Researcher: The starting design is a nanobody against corrinoid adenosyltransferase.

Target: MSIITRRGDDGHTDTMYGGRMPKNSPNVVACGCVDELTSALGMVRVAGVPDEMVEHIATIQKHLISLMGLLSVPEEKREKYLADGYPSLTQEELDWLESIAVEMPTKFEGWVLPGASGHPGAAWLDMARTVCRRAELSAWALGDGASKEACRFLNRLSDILWLWARKLEK

Nanobody: QVQLQESGGGLVQAGGSLRLSCAASGSIESIIFMGWYRQAPGKQRELVAVINPVGTNYADSVKGRFTISRDNAKNTVYLQMDSLRPEDTAVYYCNAMWMENLGEFYWGQGTQVTVSS

Predicted structure:
Amino acid sequence: MSIITRRGDDGHTDTMYGGRMPKNSPNVVACGCVDELTSALGMVRVAGVPDEMVEHIATIQKHLISLMGLLSVPEEKREKYLADGYPSLTQEELDWLESIAVEMPTKFEGWVLPGASGHPGAAWLDMARTVCRRAELSAWALGDGASKEACRFLNRLSDILWLWARKLEK
Amino acid sequence: QVQLQESGGGLVQAGGSLRLSCAASGSIESIIFMGWYRQAPGKQRELVAVINPVGTNYADSVKGRFTISRDNAKNTVYLQMDSLRPEDTAVYYCNAMWMENLGEFYWGQGTQVTVSS
């Protein structure tokens, strides 16, 4: 059996509710950006960061994967997706994300160029931050297509990744 | 080629139980976003149960009677259906999204469940 399929060779992809969507749609682009973010966070996990940070990143990655469900749904099916109650990002997850930010020191010194410290984890955190920002912008571009909680989660996450990078550079 | 294979459907009397399985054929990464849907004649396909990395959810009509679970090592999702009712009669479909093909959902061929009164 070949692992090569031709399901998407016509420039469309199947969606959760049985319809098809163009691969160049903002939904598919946003899903790809979030996928890239989960991969960038994967590099952070293996780059010598503290165990507590690894645990937080794993939780964040699970939430990002759940977000891809919402992002993959065409606009006309979005109300059905929400009504179906898929486990998703809510205010509770935003509050959690803010709680782990409160634990970080706020004092920073010197110039902050990515990679200047030589710490691999800090460098990958800066990379993940920029990927996270692009994922956020792609989610906002969906307008009503992405939940405000999801967009705010990504926005807040980029700030946390910045702070974590600065913490590791001390 | 990646395919989903449903099994476990059949004819059962009201009050009985069935267990549906949805297994991926071929060798690909773990199924990480999965659901069971059903479609009765003349009705729209509706969600029955879903599991993703952060949790599970069920349609109100099946809460307390159906249980979704998965075995990540086998890339298999199960739907345990207890206390079956005639209105549960439908073709049951599974779908899944793999990490490698984000934004794409793969559907099984469906398995018939018929609950007689």

Numbering is sequential along each chain, with no antibody scheme. How does the binder sit?

Modeller: Every structure and outcome here is a computed prediction, not an assay result. Binder Phe33, Tyr37, Leu47 and Val50 surround target Tyr86. CDR2 meets the target's Lys62 to Ser66 helix and Asp84 to Pro87 stretch, while CDR3 runs along target Thr13 to Tyr17.

Researcher: The first step makes three CDR3 replacements: N101L, E104Q and F105E. Asn101 has no stable contact, Glu104 hydrogen-bonds to target Thr13 and salt-bridges to Lys23, and Phe105 lies against target Thr15 and Met16, its backbone bonded to Asp14. What happens?

Modeller: Predicted affinity is essentially unchanged, so the starting design remains the incumbent, the best so far. The pose shifts: Leu101 meets target Thr13 and Lys23, Gln104 meets Asp14, and Glu105 meets Met16 and Tyr17. Gains and losses may cancel.

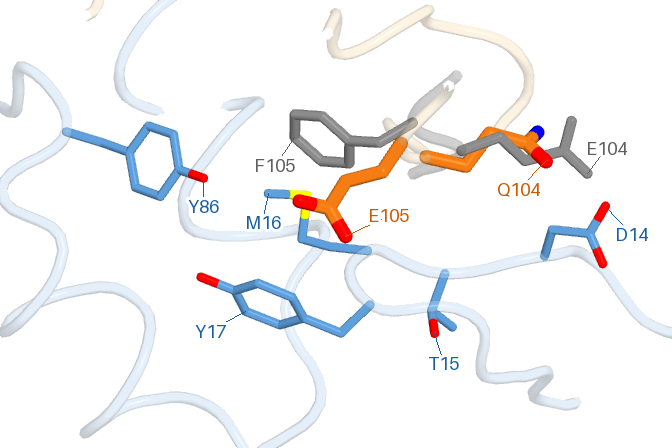
F105E and E104Q near target Asp14 to Tyr17, with the old binder laid onto the new pose, old side chains gray, new ones orange and target residues blue. Only one of the repeated predictions is pictured each time, with dashes for its possible hydrogen bonds; the discussion ignores those that don't recur across predictions.

Researcher: What about G55E with L102M? In CDR2, Gly55 grazes target Pro87; in CDR3, Leu102 rests on target Asp35 and Met68.

Modeller: Predicted affinity falls sharply, and no reliable pose emerges. A side chain at 55 might crowd the turn, but either replacement could be responsible.

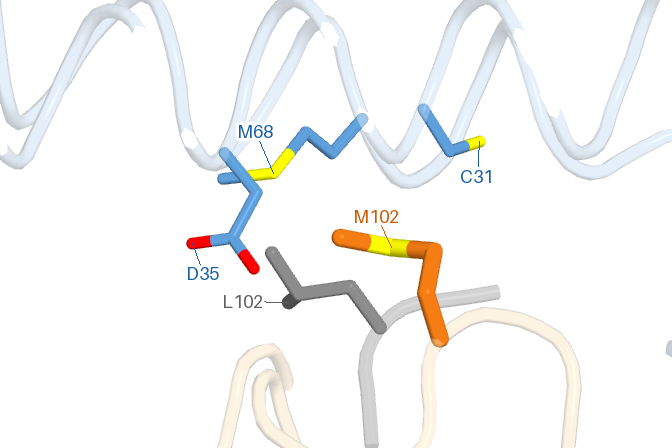
L102M with target Cys31, Asp35 and Met68.

Researcher: And E104Y alone, replacing the glutamate that engages target Thr13 and Lys23?

Modeller: It is inferior by the score, and its placement is uncertain. A bulky ring may suit this polar patch poorly.

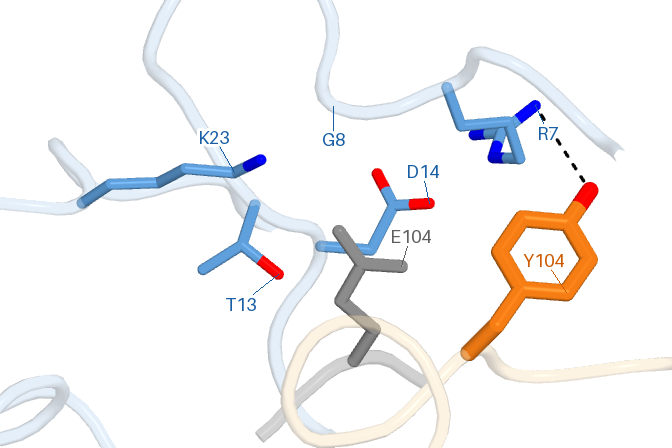
E104Y with target Arg7, Thr13, Asp14 and Lys23.

Researcher: Next come I32L, G55L and E104L. CDR1's Ile32 touches target Ile65, Gly55 skims Pro87, and Glu104 has those same polar partners.

Modeller: The variant is far inferior by the score, without a dependable pose. Leucine cannot make glutamate's polar bonds, though the other replacements may matter as much.

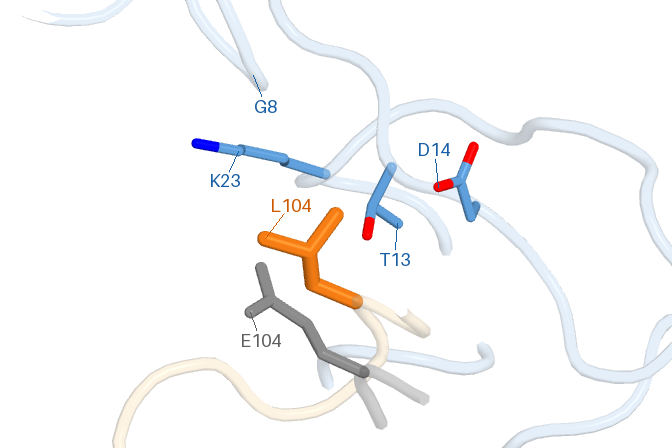
E104L with target Gly8, Thr13, Asp14 and Lys23.

Researcher: How do S27R and F105H fare? Ser27 in CDR1 has no lasting contact, and Phe105 covers target Thr15 and Met16.

Modeller: Predicted affinity falls steeply, and the model cannot settle on a pose. Glutamate at 105 is tolerated in the first step, so losing the phenyl ring is an incomplete explanation.

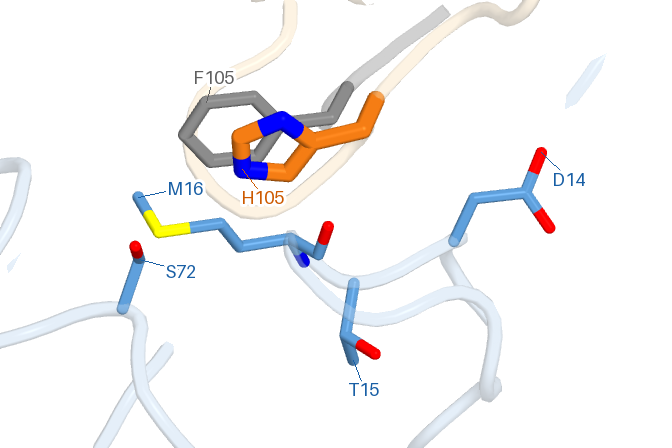
F105H with target Asp14, Thr15, Met16 and Ser72.

Researcher: What of N101R, where the asparagine holds nothing steadily?

Modeller: Predicted affinity falls, with no trustworthy placement. Repulsion from target Arg7 or Lys23 in this version of the loop is only a guess.

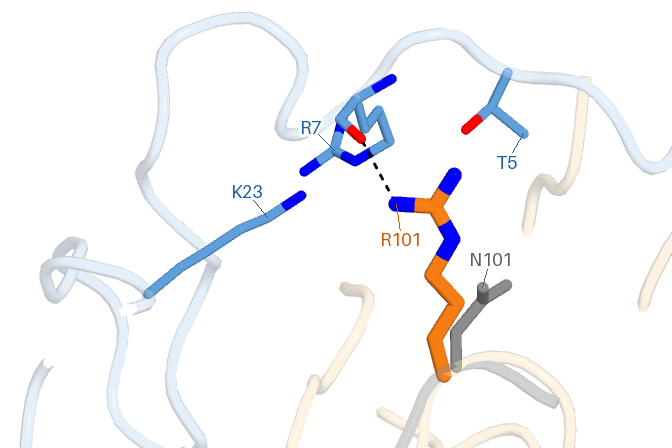
N101R with target Thr5, Arg7 and Lys23.

Researcher: Then M34A, in CDR1, where the methionine also lacks a stable target contact?

Modeller: It is superior by the score and becomes the incumbent. Ala34 only brushes target Tyr86, while Glu104 loses its salt bridge and Phe105 its backbone pairing with target Asp14. The contacts don't explain the gain; the smaller side chain may let the loops settle differently.

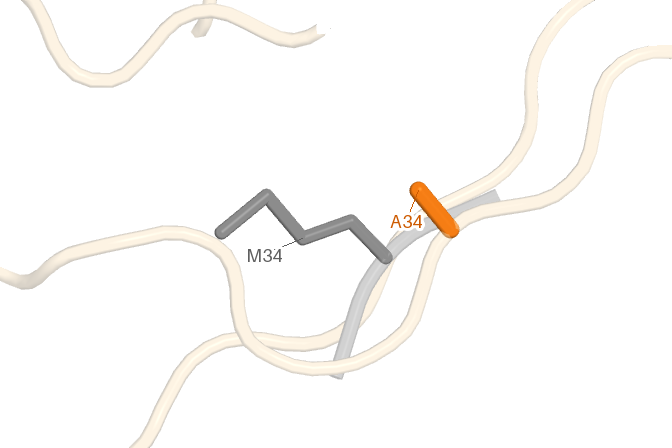
M34A, with no target residue near enough to draw.

Researcher: On that background, what do G103Q and E104R do? CDR3's Gly103 grazes target Asp14 and Ser72, and Glu104 bonds to target Thr13 while sitting near the like charge of Asp14.

Modeller: Predicted affinity rises greatly, and both are carried forward. In a shifted pose, Gln103 hydrogen-bonds to the backbone of target Asp14, and Arg104 lies against target Arg7. Binder Met97 gains target Thr15 and Met16, and binder Met99 takes over target Met68 from Leu102. The new bond and relief of acid-to-acid repulsion could both help, but neither replacement is isolated.

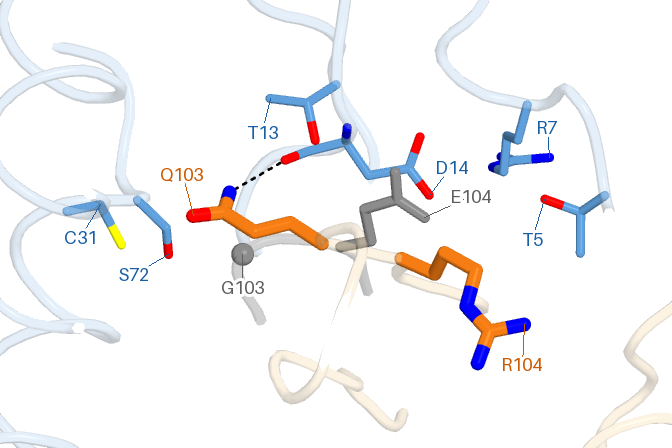
E104R and G103Q with target Arg7, Thr13, Asp14 and Ser72.

Researcher: Now V50H with F105G. CDR2's Val50 touches target Tyr86, and Phe105 spans target Met16 to Gly18, with a backbone bond to Asp14.

Modeller: This pair is much inferior by the score, and no convincing pose results. Histidine may crowd the target's tyrosine, while glycine removes a nonpolar surface and may loosen CDR3.

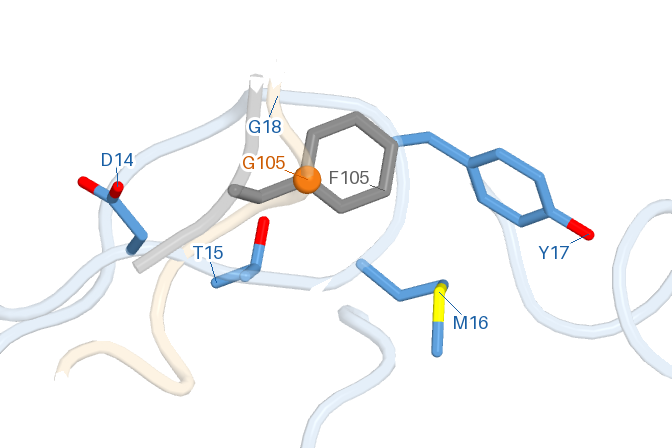
F105G with target Asp14 to Gly18, the variant laid onto the earlier design's pose.

Researcher: What about P53V? This CDR2 proline rests against target Lys62 and Ile65.

Modeller: Predicted affinity falls a long way. Valine keeps both partners, yet binder Asn57 and Gln103 lose their bonds to the target backbone, and Met97 leaves target Thr15. Proline's rigidity probably holds the loop in a shape that supports contacts elsewhere.

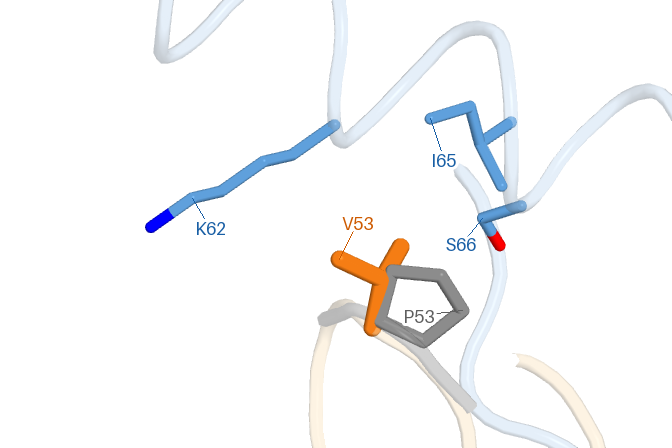
P53V with target Lys62, Ile65 and Ser66.

Researcher: And N57R? Asn57, also in CDR2, hydrogen-bonds to the backbone of target Asp84 and touches Gly85.

Modeller: By the score it is far inferior, with the pose unresolved. A short amide seems to fit this stretch of backbone in a way a long, charged side chain cannot.

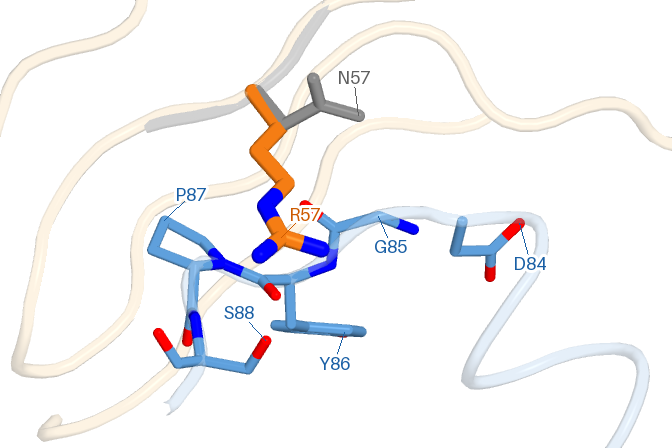
N57R with target Asp84 to Ser88, the variant laid onto the earlier design's pose.

Researcher: The next step combines I32E, N101R and Q103I. Ile32 now just brushes target Ile65, Asn101 has no steady partner, and Gln103 bonds to the backbone of target Asp14.

Modeller: Predicted affinity rises, making this the incumbent. Glu32 lies against target Ile65, and Arg101 hydrogen-bonds to the backbone of target Ile3. Ile103 uses its own backbone to bond to target Thr13 and Asp14, perhaps because a branched side chain favors an extended strand. Credit cannot be divided, but N101R alone is inferior earlier, so its effect probably depends on its surroundings.

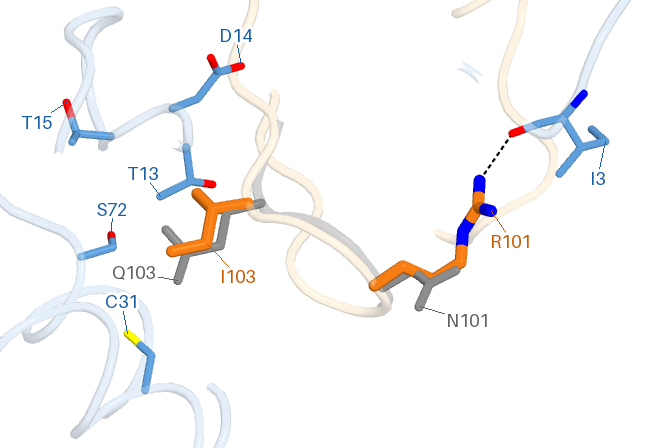
Q103I and N101R with target Ile3 and Thr13 to Thr15.

Researcher: What does N57K do to the position that holds target Asp84 and Gly85?

Modeller: Predicted affinity falls heavily, leaving no credible pose. As with arginine, a positive charge near the target's aspartate apparently cannot substitute for asparagine's backbone bond.

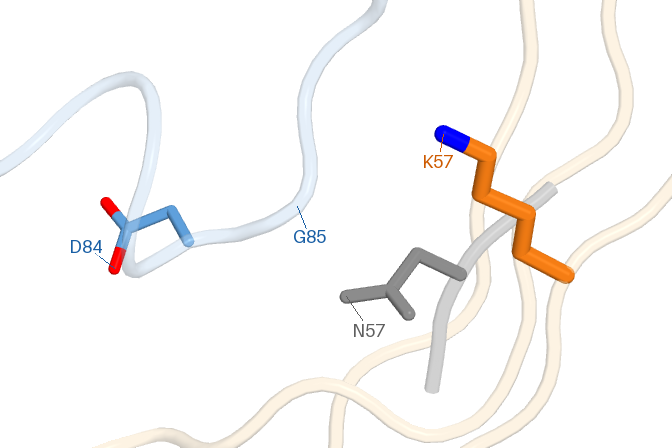
N57K with target Asp84 and Gly85.

Researcher: How about I28V and G55S? CDR1's Ile28 skims target Ile3, and Gly55 skims target Pro87.

Modeller: Together they are far inferior by the score, and the binder cannot be placed reliably. Every replacement of Gly55 accompanies a large fall, suggesting the turn needs glycine's backbone freedom, though none is tested alone.

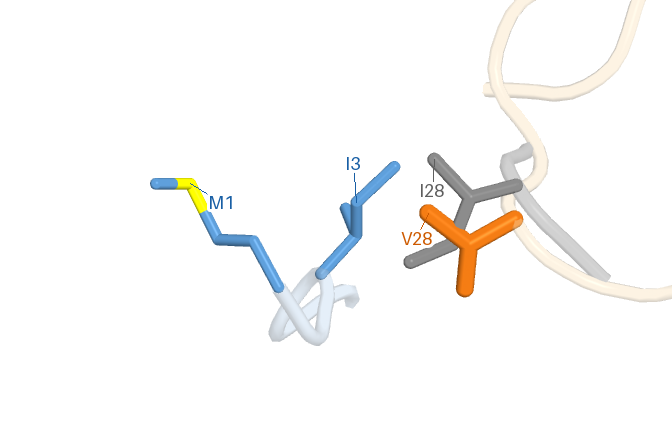
I28V with target Met1 and Ile3.

Researcher: Consider I103L, F105R and Y106S in CDR3. Ile103 bonds to target Thr13 and Asp14, Phe105 covers target Met16 to Gly18, and Tyr106 lies against target Arg7 and hydrogen-bonds to it.

Modeller: There is a large fall in predicted affinity. Leu103 only grazes the target, Arg105 keeps just Met16, and Ser106 holds nothing steadily. Binder Leu102 and Arg104 also lose target Arg7, so the loop seems to loosen as a whole.

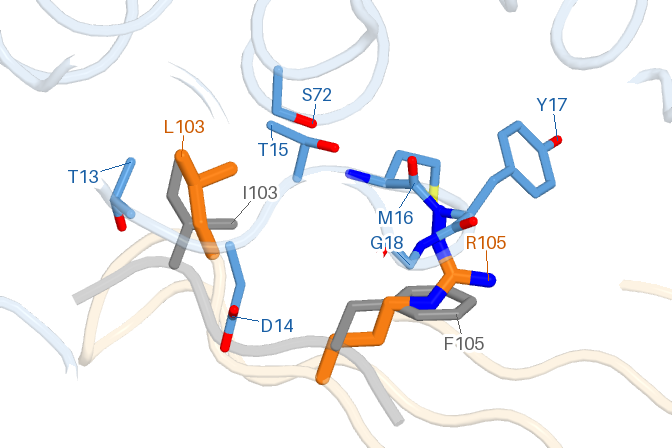
F105R and I103L with target Thr13 to Gly18 and Ser72.

Researcher: And Y106K by itself, replacing the tyrosine on target Arg7?

Modeller: The score is about level, and the incumbent stays. Lys106 puts a like charge near target Arg7, while binder Met99 gains target Gly69. The tyrosine's contact appears dispensable, or else is compensated.

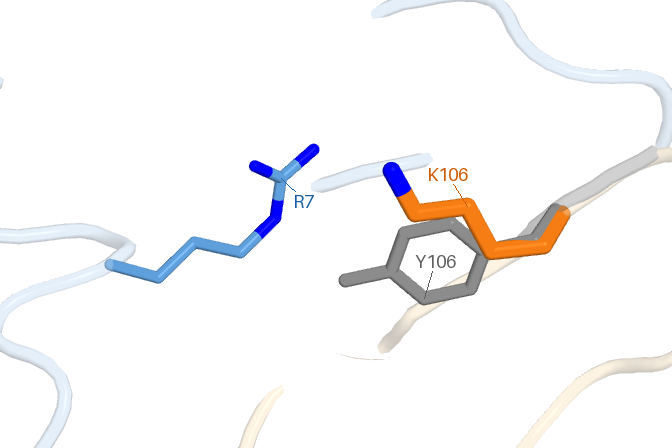
Y106K with target Arg7.

Researcher: What about N52I with Y106L? CDR2's Asn52 hydrogen-bonds to target Ser66 and the Pro87 backbone, and Tyr106 engages target Arg7.

Modeller: Predicted affinity falls markedly. Ile52 touches target Ser66, Tyr86 and Pro87 but loses the hydrogen bonds, and Leu106 finds no stable partner. Binder Phe33 leaves target Tyr86, although Tyr37 gains a bond to it. Since 106 tolerates lysine, N52I is the likelier cause, though it is not isolated.

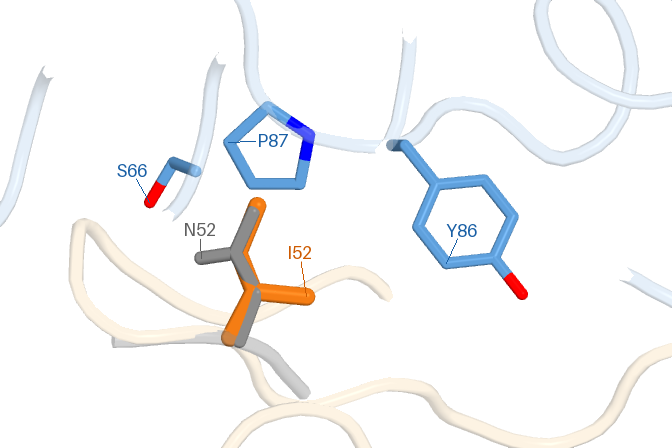
N52I with target Ser66, Tyr86 and Pro87.

Researcher: Which design is best overall?

Modeller: The one carrying I32E, M34A, N101R, G103I (by way of glutamine) and E104R. It is far superior to the start by the score, with a confidently predicted interface.

Final sequence: QVQLQESGGGLVQAGGSLRLSCAASGSIESIEFAGWYRQAPGKQRELVAVINPVGTNYADSVKGRFTISRDNAKNTVYLQMDSLRPEDTAVYYCNAMWMERLIRFYWGQGTQVTVSS

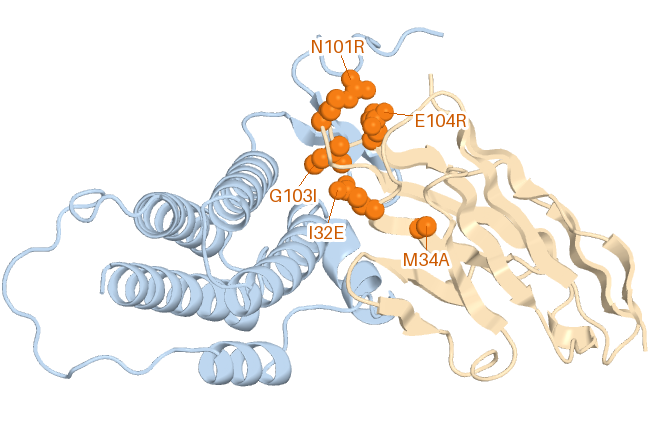
The final complex, target pale blue and binder pale orange, with side chains that differ from the start as orange spheres.

Researcher: What does this target want from a binder?

Modeller: The predictions favor nonpolar cover for target Tyr86 and Met16, supplied by binder Phe33, Val50, Met97 and Phe105. In CDR2, they favor short amides at 52 and 57 for bonding to target Ser66 and the Pro87 and Asp84 backbones, a rigid proline at 53, and probably glycine at 55. Binder Val54 fills the space between the target's helix and Pro87.

In CDR3, they favor backbone bonds to target Thr13 and Asp14, with isoleucine at 103 and arginines at 101 and 104, though these are supported only in combination. A small residue at binder position 34 helps, apparently indirectly, and 106 allows some latitude.

They weigh against long positive side chains at 57, valine at 53 and tyrosine at 104. Less certainly, they discourage a nonpolar residue at 52 or an acid at 104 beside target Asp14.